Student: The target is a DUF2147 domain-containing protein from unclassified Candidatus Rokubacteria, possibly just one domain of it, and the binder is an 83-residue minibinder. How does the starting design sit?

Target: MSMIGASLVVLLGLTAGSAQQPTVDGTWEGTWATGGSRGGLVLRLTQSGERVWGTYDVDGGPAGTLRGLLVKGTLKDDDLTLAGHGRTLFEGRVRGETIVGSYRATKTFKEFYVRRR

Starting design: MKKENYNVFFDEDPPEPQVVAEDENGKEYPFPMSEFQEALDSVKLGEVKTVEVEYKGVKFLALVAVMQIGEPPARNIGFIRLN

Modelled complex:
Amino acid sequence: MSMIGASLVVLLGLTAGSAQQPTVDGTWEGTWATGGSRGGLVLRLTQSGERVWGTYDVDGGPAGTLRGLLVKGTLKDDDLTLAGHGRTLFEGRVRGETIVGSYRATKTFKEFYVRRR
Amino acid sequence: MKKENYNVFFDEDPPEPQVVAEDENGKEYPFPMSEFQEALDSVKLGEVKTVEVEYKGVKFLALVAVMQIGEPPARNIGFIRLN
Repeated sequence: MSMIGASLVVLLGLTAGSAQQPTVDGTWEGTWATGGSRGGLVLRLTQSGERVWGTYDVDGGPAGTLRGLLVKGTLKDDDLTLAGHGRTLFEGRVRGETIVGSYRATKTFKEFYVRRR
Repeated sequence: MKKENYNVFFDEDPPEPQVVAEDENGKEYPFPMSEFQEALDSVKLGEVKTVEVEYKGVKFLALVAVMQIGEPPARNIGFIRLN
């Protein structure tokens, strides 16, 4: 059986089409912004299938510089979701060498933009 | 969102120190801390070391990191259920 030999959906026809290609692996650098505030953001991501994990660094906020904070989540098509400690949540859209989205660590969402290093 | 998945017990008489993984349904799976000791000892800021562990057929990918929110840095372990 050419179970996975061809691009078939062995998959019983209901998966997200072809297997998820690694598209977010690597280091992504950029910024977050909300209202009149902004700061730096670095994501260091590893992907295996739809699973994504890694760390982030963030600065410029009231808590100062935070480094190495663990995140984990998924990439489905171009939609990246990463959850961290507490109520931290990143929700972004991957487009080539950029990821743009919203990030929340408290009640307020911030916009973020990062590019692959 | 999730509480921290970093449980460390100091080395004492029985029971041995354990780290508890939690799956998406809140079920808990204990592992001896020794499963992660090399990763805990070697991980550096900005790095994630992974350890695959299994309890009675249930598999997890443990994500071992060190984070810096102030001083001193703290180690933590997150888990992703694989099966």

Tutor: It lies mostly against the target's strands. Binder Val48, Thr50, Leu61, Leu63 and Ile80 gather around target Trp53, with Val48 and Leu63 also reaching Leu70. The backbone of binder Gln68 pairs with that of target Arg67, and the binder's last residues hydrogen-bond through their backbone to target Lys72 and Arg51. Every structure and binding outcome we discuss is computed, not measured.

Student: What does Ile69Leu do to the interaction?

Tutor: It is predicted to loosen it greatly. Binder Ile69 sits in a loop against target Leu66, and with leucine there is no longer a reliable pose. The two are equally large and similarly greasy, so the position of the branch may matter.

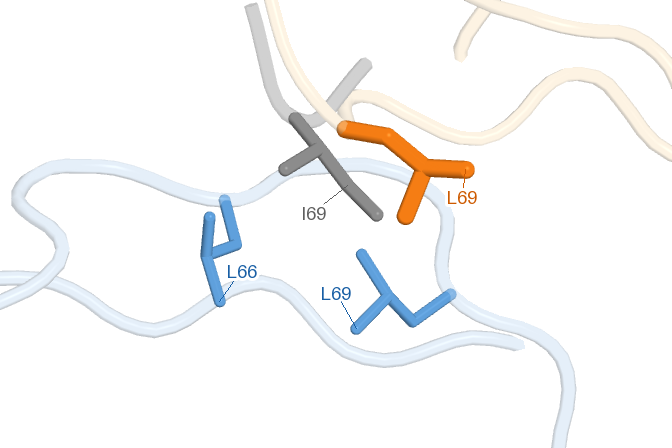
Ile69Leu overlaid on the earlier pose near target Leu66 and Leu69, with the old side chain gray, the new one orange and target residues blue. Each close-up shows one of several predicted models, with close polar atoms joined by dashes; the description keeps to bonds found in a majority of the models.

Student: How would you describe the impact of Leu45Trp?

Tutor: Strongly negative, the prediction says. Leu45, in a binder loop, rests against target Arg67, whose long stem offers a nonpolar surface. The tryptophan candidate finds no convincing placement, perhaps because its broad rings fit poorly there.

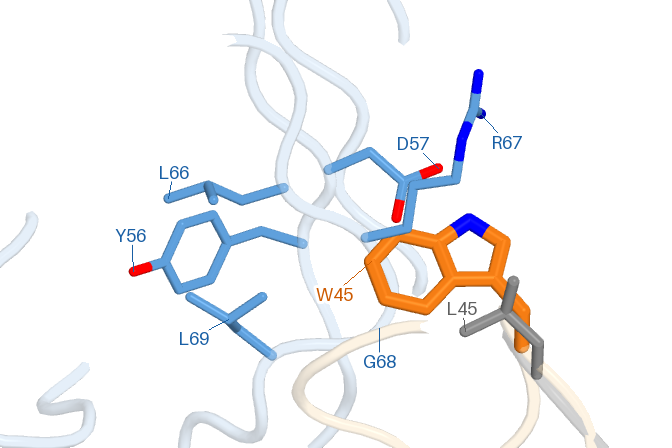
Leu45Trp overlaid on the earlier pose, near target Tyr56, Asp57 and Arg67.

Student: With Gln68Pro, should we expect the binder to improve?

Tutor: No, expect a steep decline. Gln68, in the binder's fifth strand, makes the backbone hydrogen bond with target Arg67, and the pose becomes uncertain without it. Proline lacks a backbone NH and suits strands poorly, which could contribute.

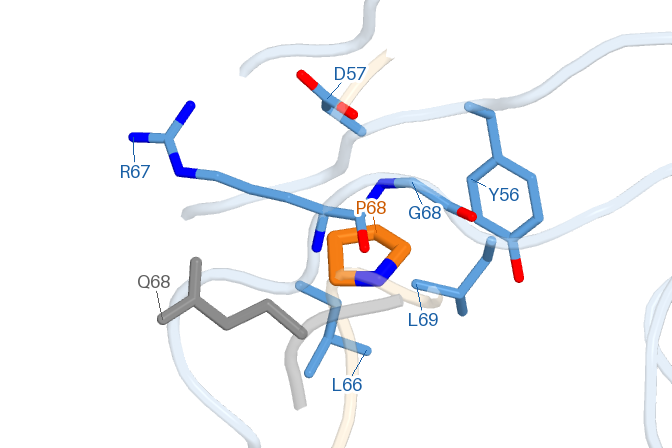
Gln68Pro overlaid on the earlier pose, near target Leu66, Arg67 and Gly68.

Student: Might Leu63Gln bind more poorly, or better?

Tutor: Much poorer binding is expected. Leu63, in the same binder strand, touches target Trp53, Leu70 and Lys72. Glutamine brings a polar amide to this largely greasy patch, presumably a poor match, and no dependable pose emerges.

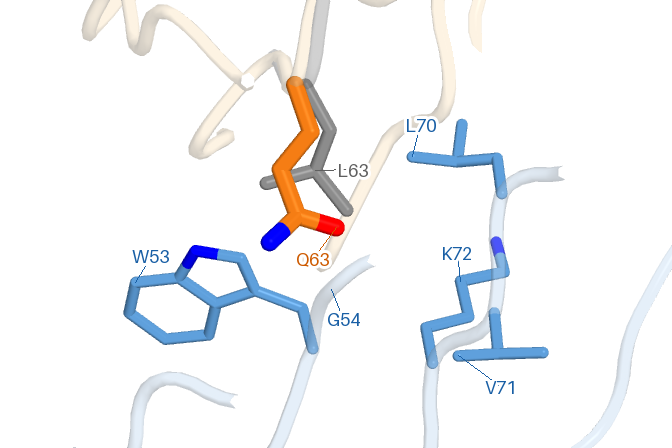
Leu63Gln overlaid on the earlier pose, near target Trp53, Leu70 and Lys72.

Student: What does Leu61Ile do to the interaction?

Tutor: It tightens it greatly in the prediction, and this becomes the running best. Either side chain lies against target Trp53, so the new contacts are elsewhere: binder Tyr6 hydrogen-bonds to the backbone of target Lys72, and binder Ala65 meets target Leu70. Isoleucine branches close to the backbone and favors strands, so it may steady the fifth strand and seat the binder better.

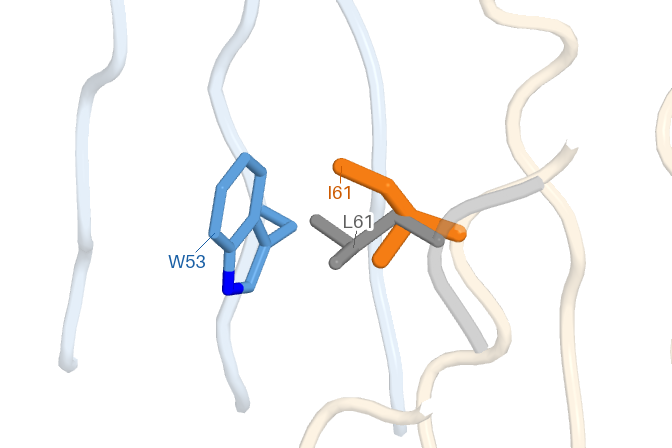
Leu61Ile beside target Trp53.

Student: With Ile61 carried forward, what is the impact of Lys2Tyr?

Tutor: Negligible, most likely, going by the prediction. Lys2, in the binder's opening loop, has no lasting hold on the target. Tyrosine reaches target Ala83, but binder Ala65 and Met67 lose touch with target Leu70 and Leu69, respectively. These shifts may cancel, and the change is not kept.

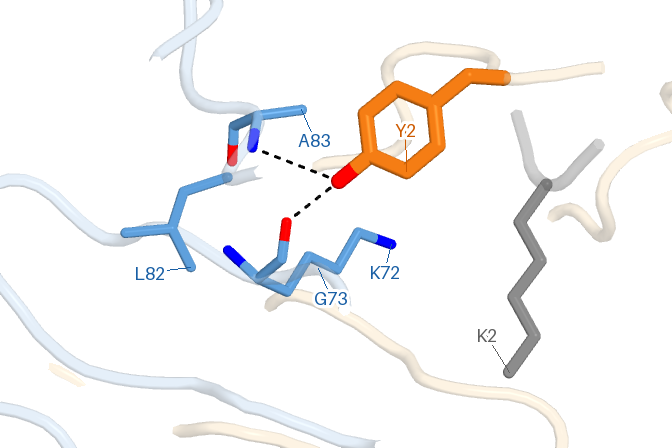
Lys2Tyr near target Lys72 and Ala83, with the old binder overlaid on the new pose.

Student: Should we expect an improvement from Val48Phe?

Tutor: No, expect a large decline. Val48, in a binder loop, nestles against target Trp53, Gly54 and Leu70. Phenylalanine keeps Trp53 and Gly54 but trades Leu70 for Arg44 and Thr55. Binder Gly46 gains a hydrogen bond to target Arg44 and binder Leu63 meets Gly54, yet binder Tyr6 loses target Lys72 and Gly84. The ring seems to shift the binder, costing more than it adds.

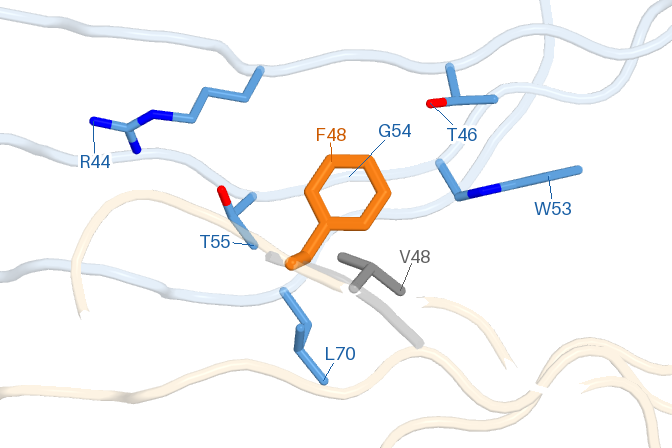
Val48Phe among target Arg44, Trp53, Gly54, Thr55 and Leu70.

Student: Might Tyr6Lys bind better, or more poorly?

Tutor: Far poorer binding is predicted. Tyr6, in the binder's first strand, lies against target Leu70, Lys72 and Gly84 and hydrogen-bonds to the backbones of Lys72 and Ala83. Lysine holds on to none of them. A flexible chain is probably a poor substitute for a flat ring tipped with a hydroxyl.

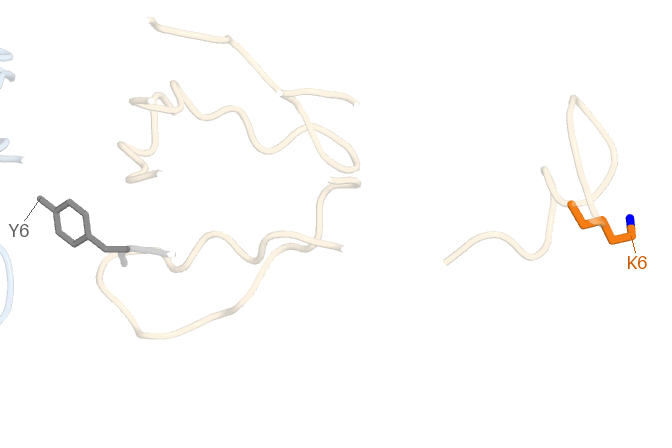
Tyr6Lys, with the old binder overlaid on the new pose and no target residue close enough to draw.

Student: What does Lys2Arg do to the interaction?

Tutor: Nothing notable; the predicted interaction holds, and the running best stands. Neither positive side chain engages the target consistently. Together with the tyrosine result, that suggests binder position 2 matters little.

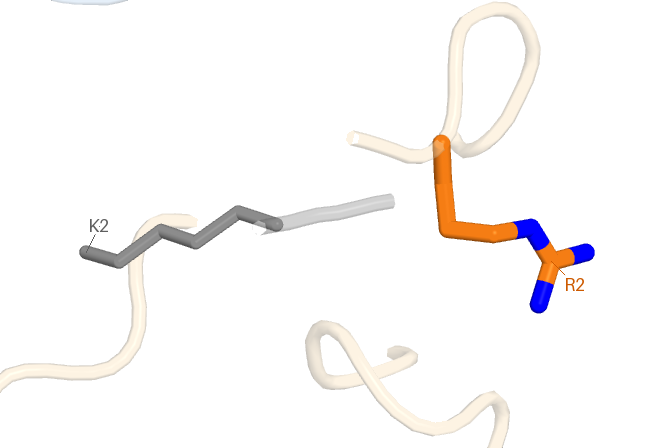
Lys2Arg, with the old binder overlaid on the new pose and no target residue near enough to show.

Student: How would you describe the impact of Met67Thr?

Tutor: Negative, according to the prediction. Met67, in the binder's fifth strand, touches target Gly68 and Leu69. Threonine keeps both and adds a hydrogen bond to the Gly68 backbone, but binder Tyr6 loses its hold on target Leu70 and Lys72. The short side chain may make its bond at the price of a less favorable seating.

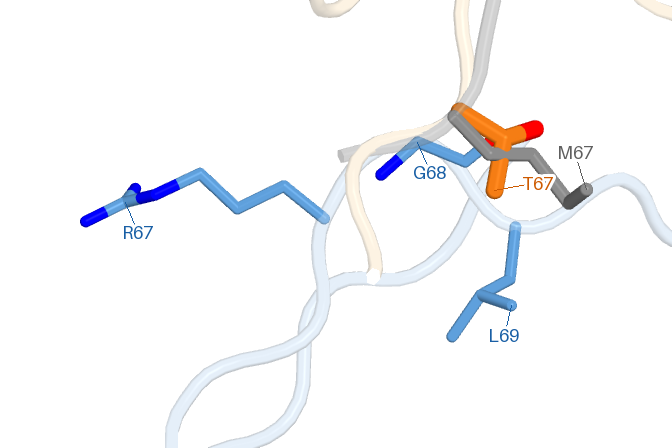
Met67Thr beside target Arg67, Gly68 and Leu69.

Student: If we introduced Glu4Phe, should the binder improve?

Tutor: No, a sharp decline is expected. Glu4, in the binder's opening loop, touches target Ala83. Phenylalanine instead meets target Leu70, Val71, Lys72 and Gly84, much of the surface used by binder Tyr6. The tyrosine moves toward target His85 and loses its hydrogen bonds to Lys72 and Ala83. The new ring appears to displace a more useful one.

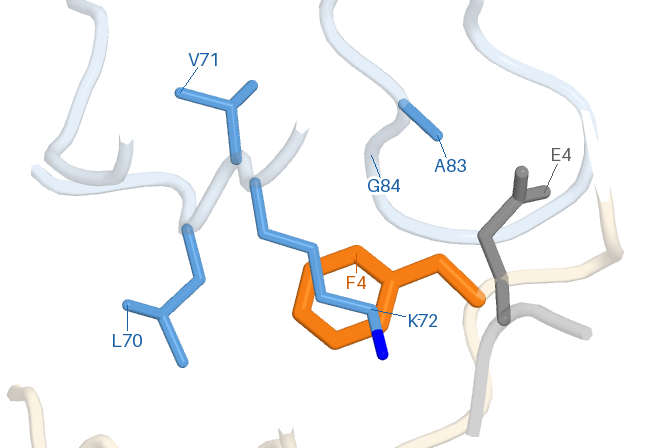
Glu4Phe among target Leu70, Val71, Lys72, Ala83 and Gly84.

Student: Might Gln68Leu bind more poorly, or more tightly?

Tutor: Much more poorly, by prediction, with no trustworthy pose. In the running best, binder Gln68 both pairs with the backbone of target Arg67 and leans against that residue. Leucine could still make the backbone bond, so proline's missing NH cannot explain both results. Glutamine's polar side chain probably matters beside the arginine.

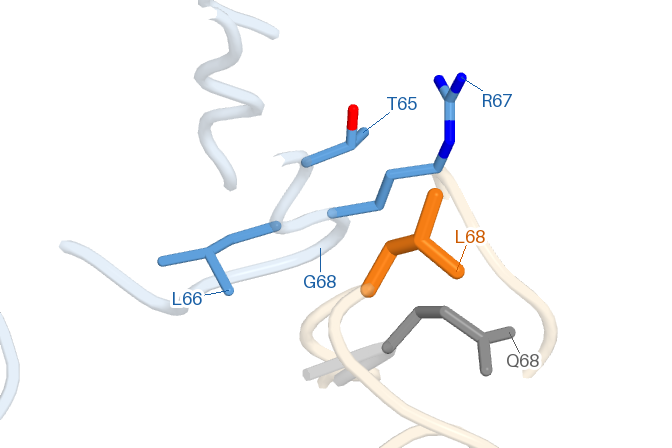
Gln68Leu overlaid on the earlier pose, near target Thr65, Leu66 and Arg67.

Student: What does Leu82Pro do to the interaction?

Tutor: It is predicted to loosen it severely. Leu82, in the binder's tail, hydrogen-bonds through its backbone to target Arg51. With proline the complex has no well-supported arrangement, possibly because the ring restricts the backbone shape that bond needs.

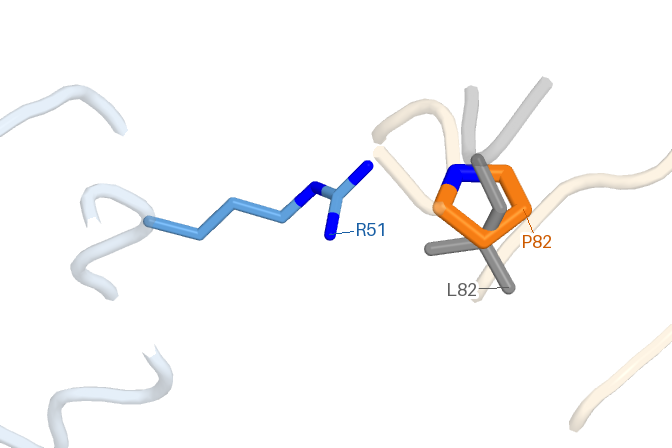
Leu82Pro overlaid on the earlier pose, beside target Arg51.

Student: And the impact of Leu63Ile?

Tutor: Strongly negative, in the prediction. Binder Leu63 spans target Trp53, Leu70 and Lys72, and isoleucine, like glutamine, leaves the pose in doubt. Greasiness alone is evidently not enough, so leucine's shape seems important. The very swap that helps at position 61 hurts two residues along.

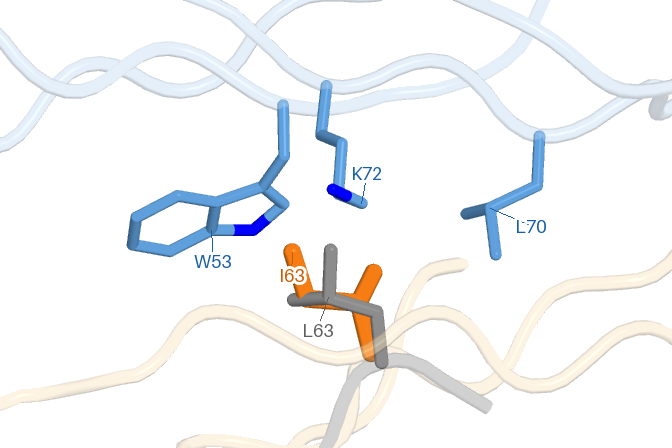
Leu63Ile overlaid on the earlier pose, near target Trp53, Leu70 and Lys72.

Student: Should we expect the binder to improve with Met67Glu?

Tutor: Yes, improvement is expected, and this becomes the running best. Binder Met67 only touches target Gly68 and Leu69. Glutamate gives up Gly68 but keeps Leu69, reaches His85, and hydrogen-bonds to both His85 and the Leu70 backbone. Binder Gly46 also gains a backbone hydrogen bond to target Thr55. Glutamate seems to combine methionine's reach with a useful polar tip, whereas threonine is polar but short.

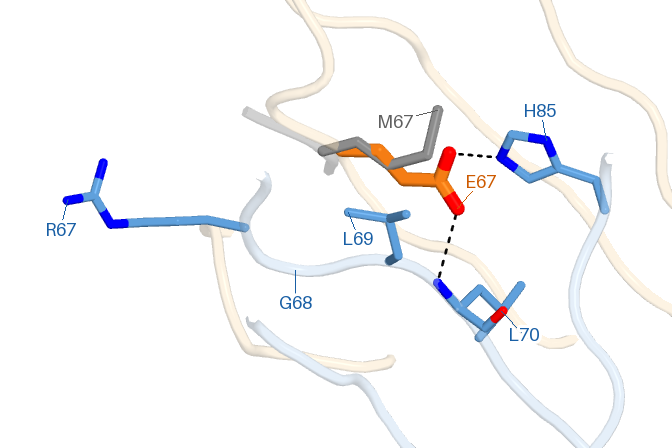
Met67Glu beside target Gly68, Leu69, Leu70 and His85.

Student: With Ile61 and Glu67 both carried forward, might Phe79Tyr bind better, or more poorly?

Tutor: Far poorer binding is expected. Phe79, in the binder's sixth strand, hydrogen-bonds through its backbone to target Lys72, and the tyrosine candidate cannot be placed with confidence. The contacts do not explain this, since tyrosine has the same backbone and only adds a hydroxyl to the ring.

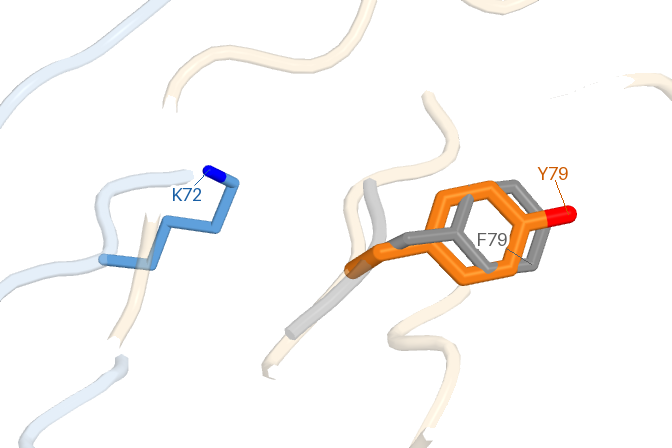
Phe79Tyr overlaid on the earlier pose, beside target Lys72.

Student: What does Leu45Gln do to the interaction?

Tutor: It loosens it greatly in the model. Glutamine still touches target Arg67, as leucine does, and binder Ile80 gains contact with target Trp53. But the bond from binder Gly46 to target Thr55 disappears, binder Leu63 leaves target Leu70, and binder Gln68 stops leaning on Arg67. Considering tryptophan too, this loop seems to need a moderately sized nonpolar residue.

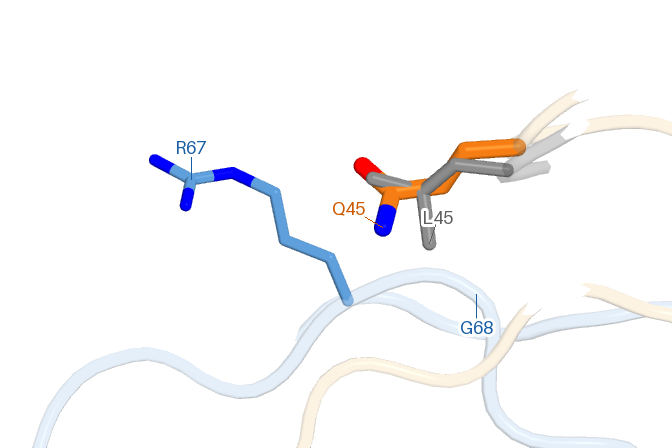
Leu45Gln beside target Arg67 and Gly68.

Student: How would you describe the impact of Glu4Arg?

Tutor: Heavily negative, the prediction suggests. In the running best, binder Glu4 rests against target His85 and hydrogen-bonds to the Gly86 backbone. Arginine makes no lasting contact. Binder Ile80 picks up target Trp53, but again the Gly46 bond goes and Gln68 no longer leans on target Arg67. Neither arginine nor phenylalanine offers glutamate's hydrogen-bond-accepting tip, which may be what helps position this loop.

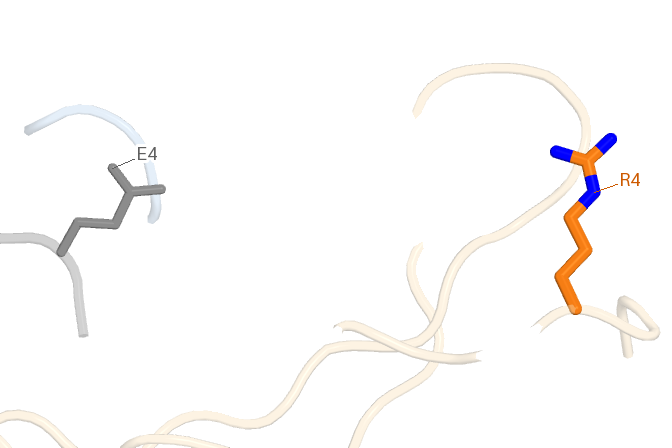
Glu4Arg, with the old binder overlaid on the new pose and no target residue within drawing range.

Student: If we introduced Tyr6Asn, should we expect an improvement?

Tutor: No, expect a large decline. Binder Tyr6 now touches target Leu70, Lys72, Ala83, Gly84 and His85, and still hydrogen-bonds to the Lys72 and Ala83 backbones. With asparagine, no credible pose remains. It can form hydrogen bonds but, like lysine, lacks the ring that seems to fill this site.

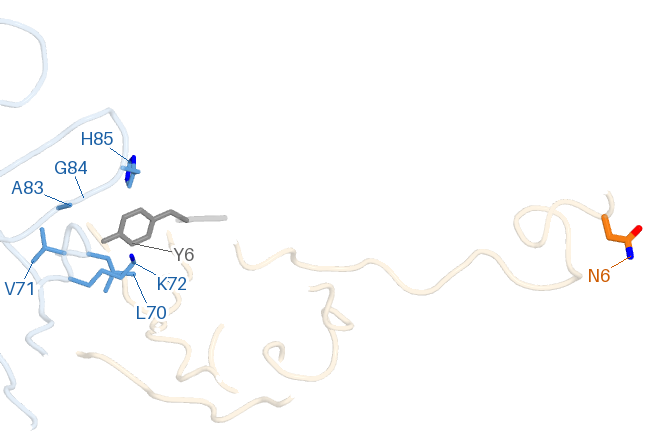
Tyr6Asn overlaid on the earlier pose, near target Leu70, Lys72, Ala83, Gly84 and His85.

Student: Which design comes out best overall?

Tutor: Leu61Ile + Met67Glu. It is predicted to bind far better than the starting design, and its interface is modelled with confidence.

Final design: MKKENYNVFFDEDPPEPQVVAEDENGKEYPFPMSEFQEALDSVKLGEVKTVEVEYKGVKFIALVAVEQIGEPPARNIGFIRLN

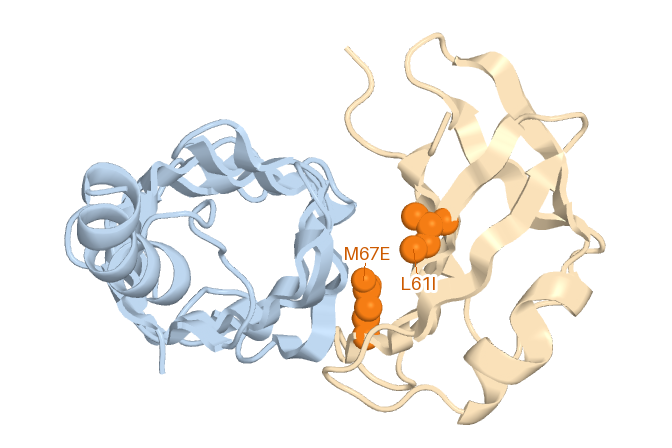
The whole final complex, with the target pale blue, the binder pale orange, and the side chains changed by Leu61Ile + Met67Glu as orange spheres.

Student: So what does this target want from a binder?

Tutor: The predictions favor closely fitted nonpolar side chains around target Trp53 and Leu70: a small valine at binder position 48, isoleucine at 61 and leucine at 63. They also favor leucine at 45, against target Arg67, and isoleucine at 69, which ends up against target Leu69.

Around target Lys72 and the stretch from Ala83 to Gly86, they favor rings and polar tips that reach the target's backbone. Binder Tyr6 supplies both, while Glu4 and Glu67 accept hydrogen bonds near target His85. Binder Gln68 bonds to target Arg67 through its backbone and, in the final design, its side chain too. Phe79 and Leu82 add backbone bonds to target Lys72 and Arg51. Position 2 appears tolerant.

The predictions argue against large rings at binder positions 4, 45 and 48, glutamine at 45 and 63, arginine at 4, threonine at 67, leucine at 68, proline at 68 or 82, and giving up Tyr6. Even close substitutes fare badly at 63, 69 and 79. Above all, they disfavor a new local contact that pulls Tyr6 away from the target's backbone.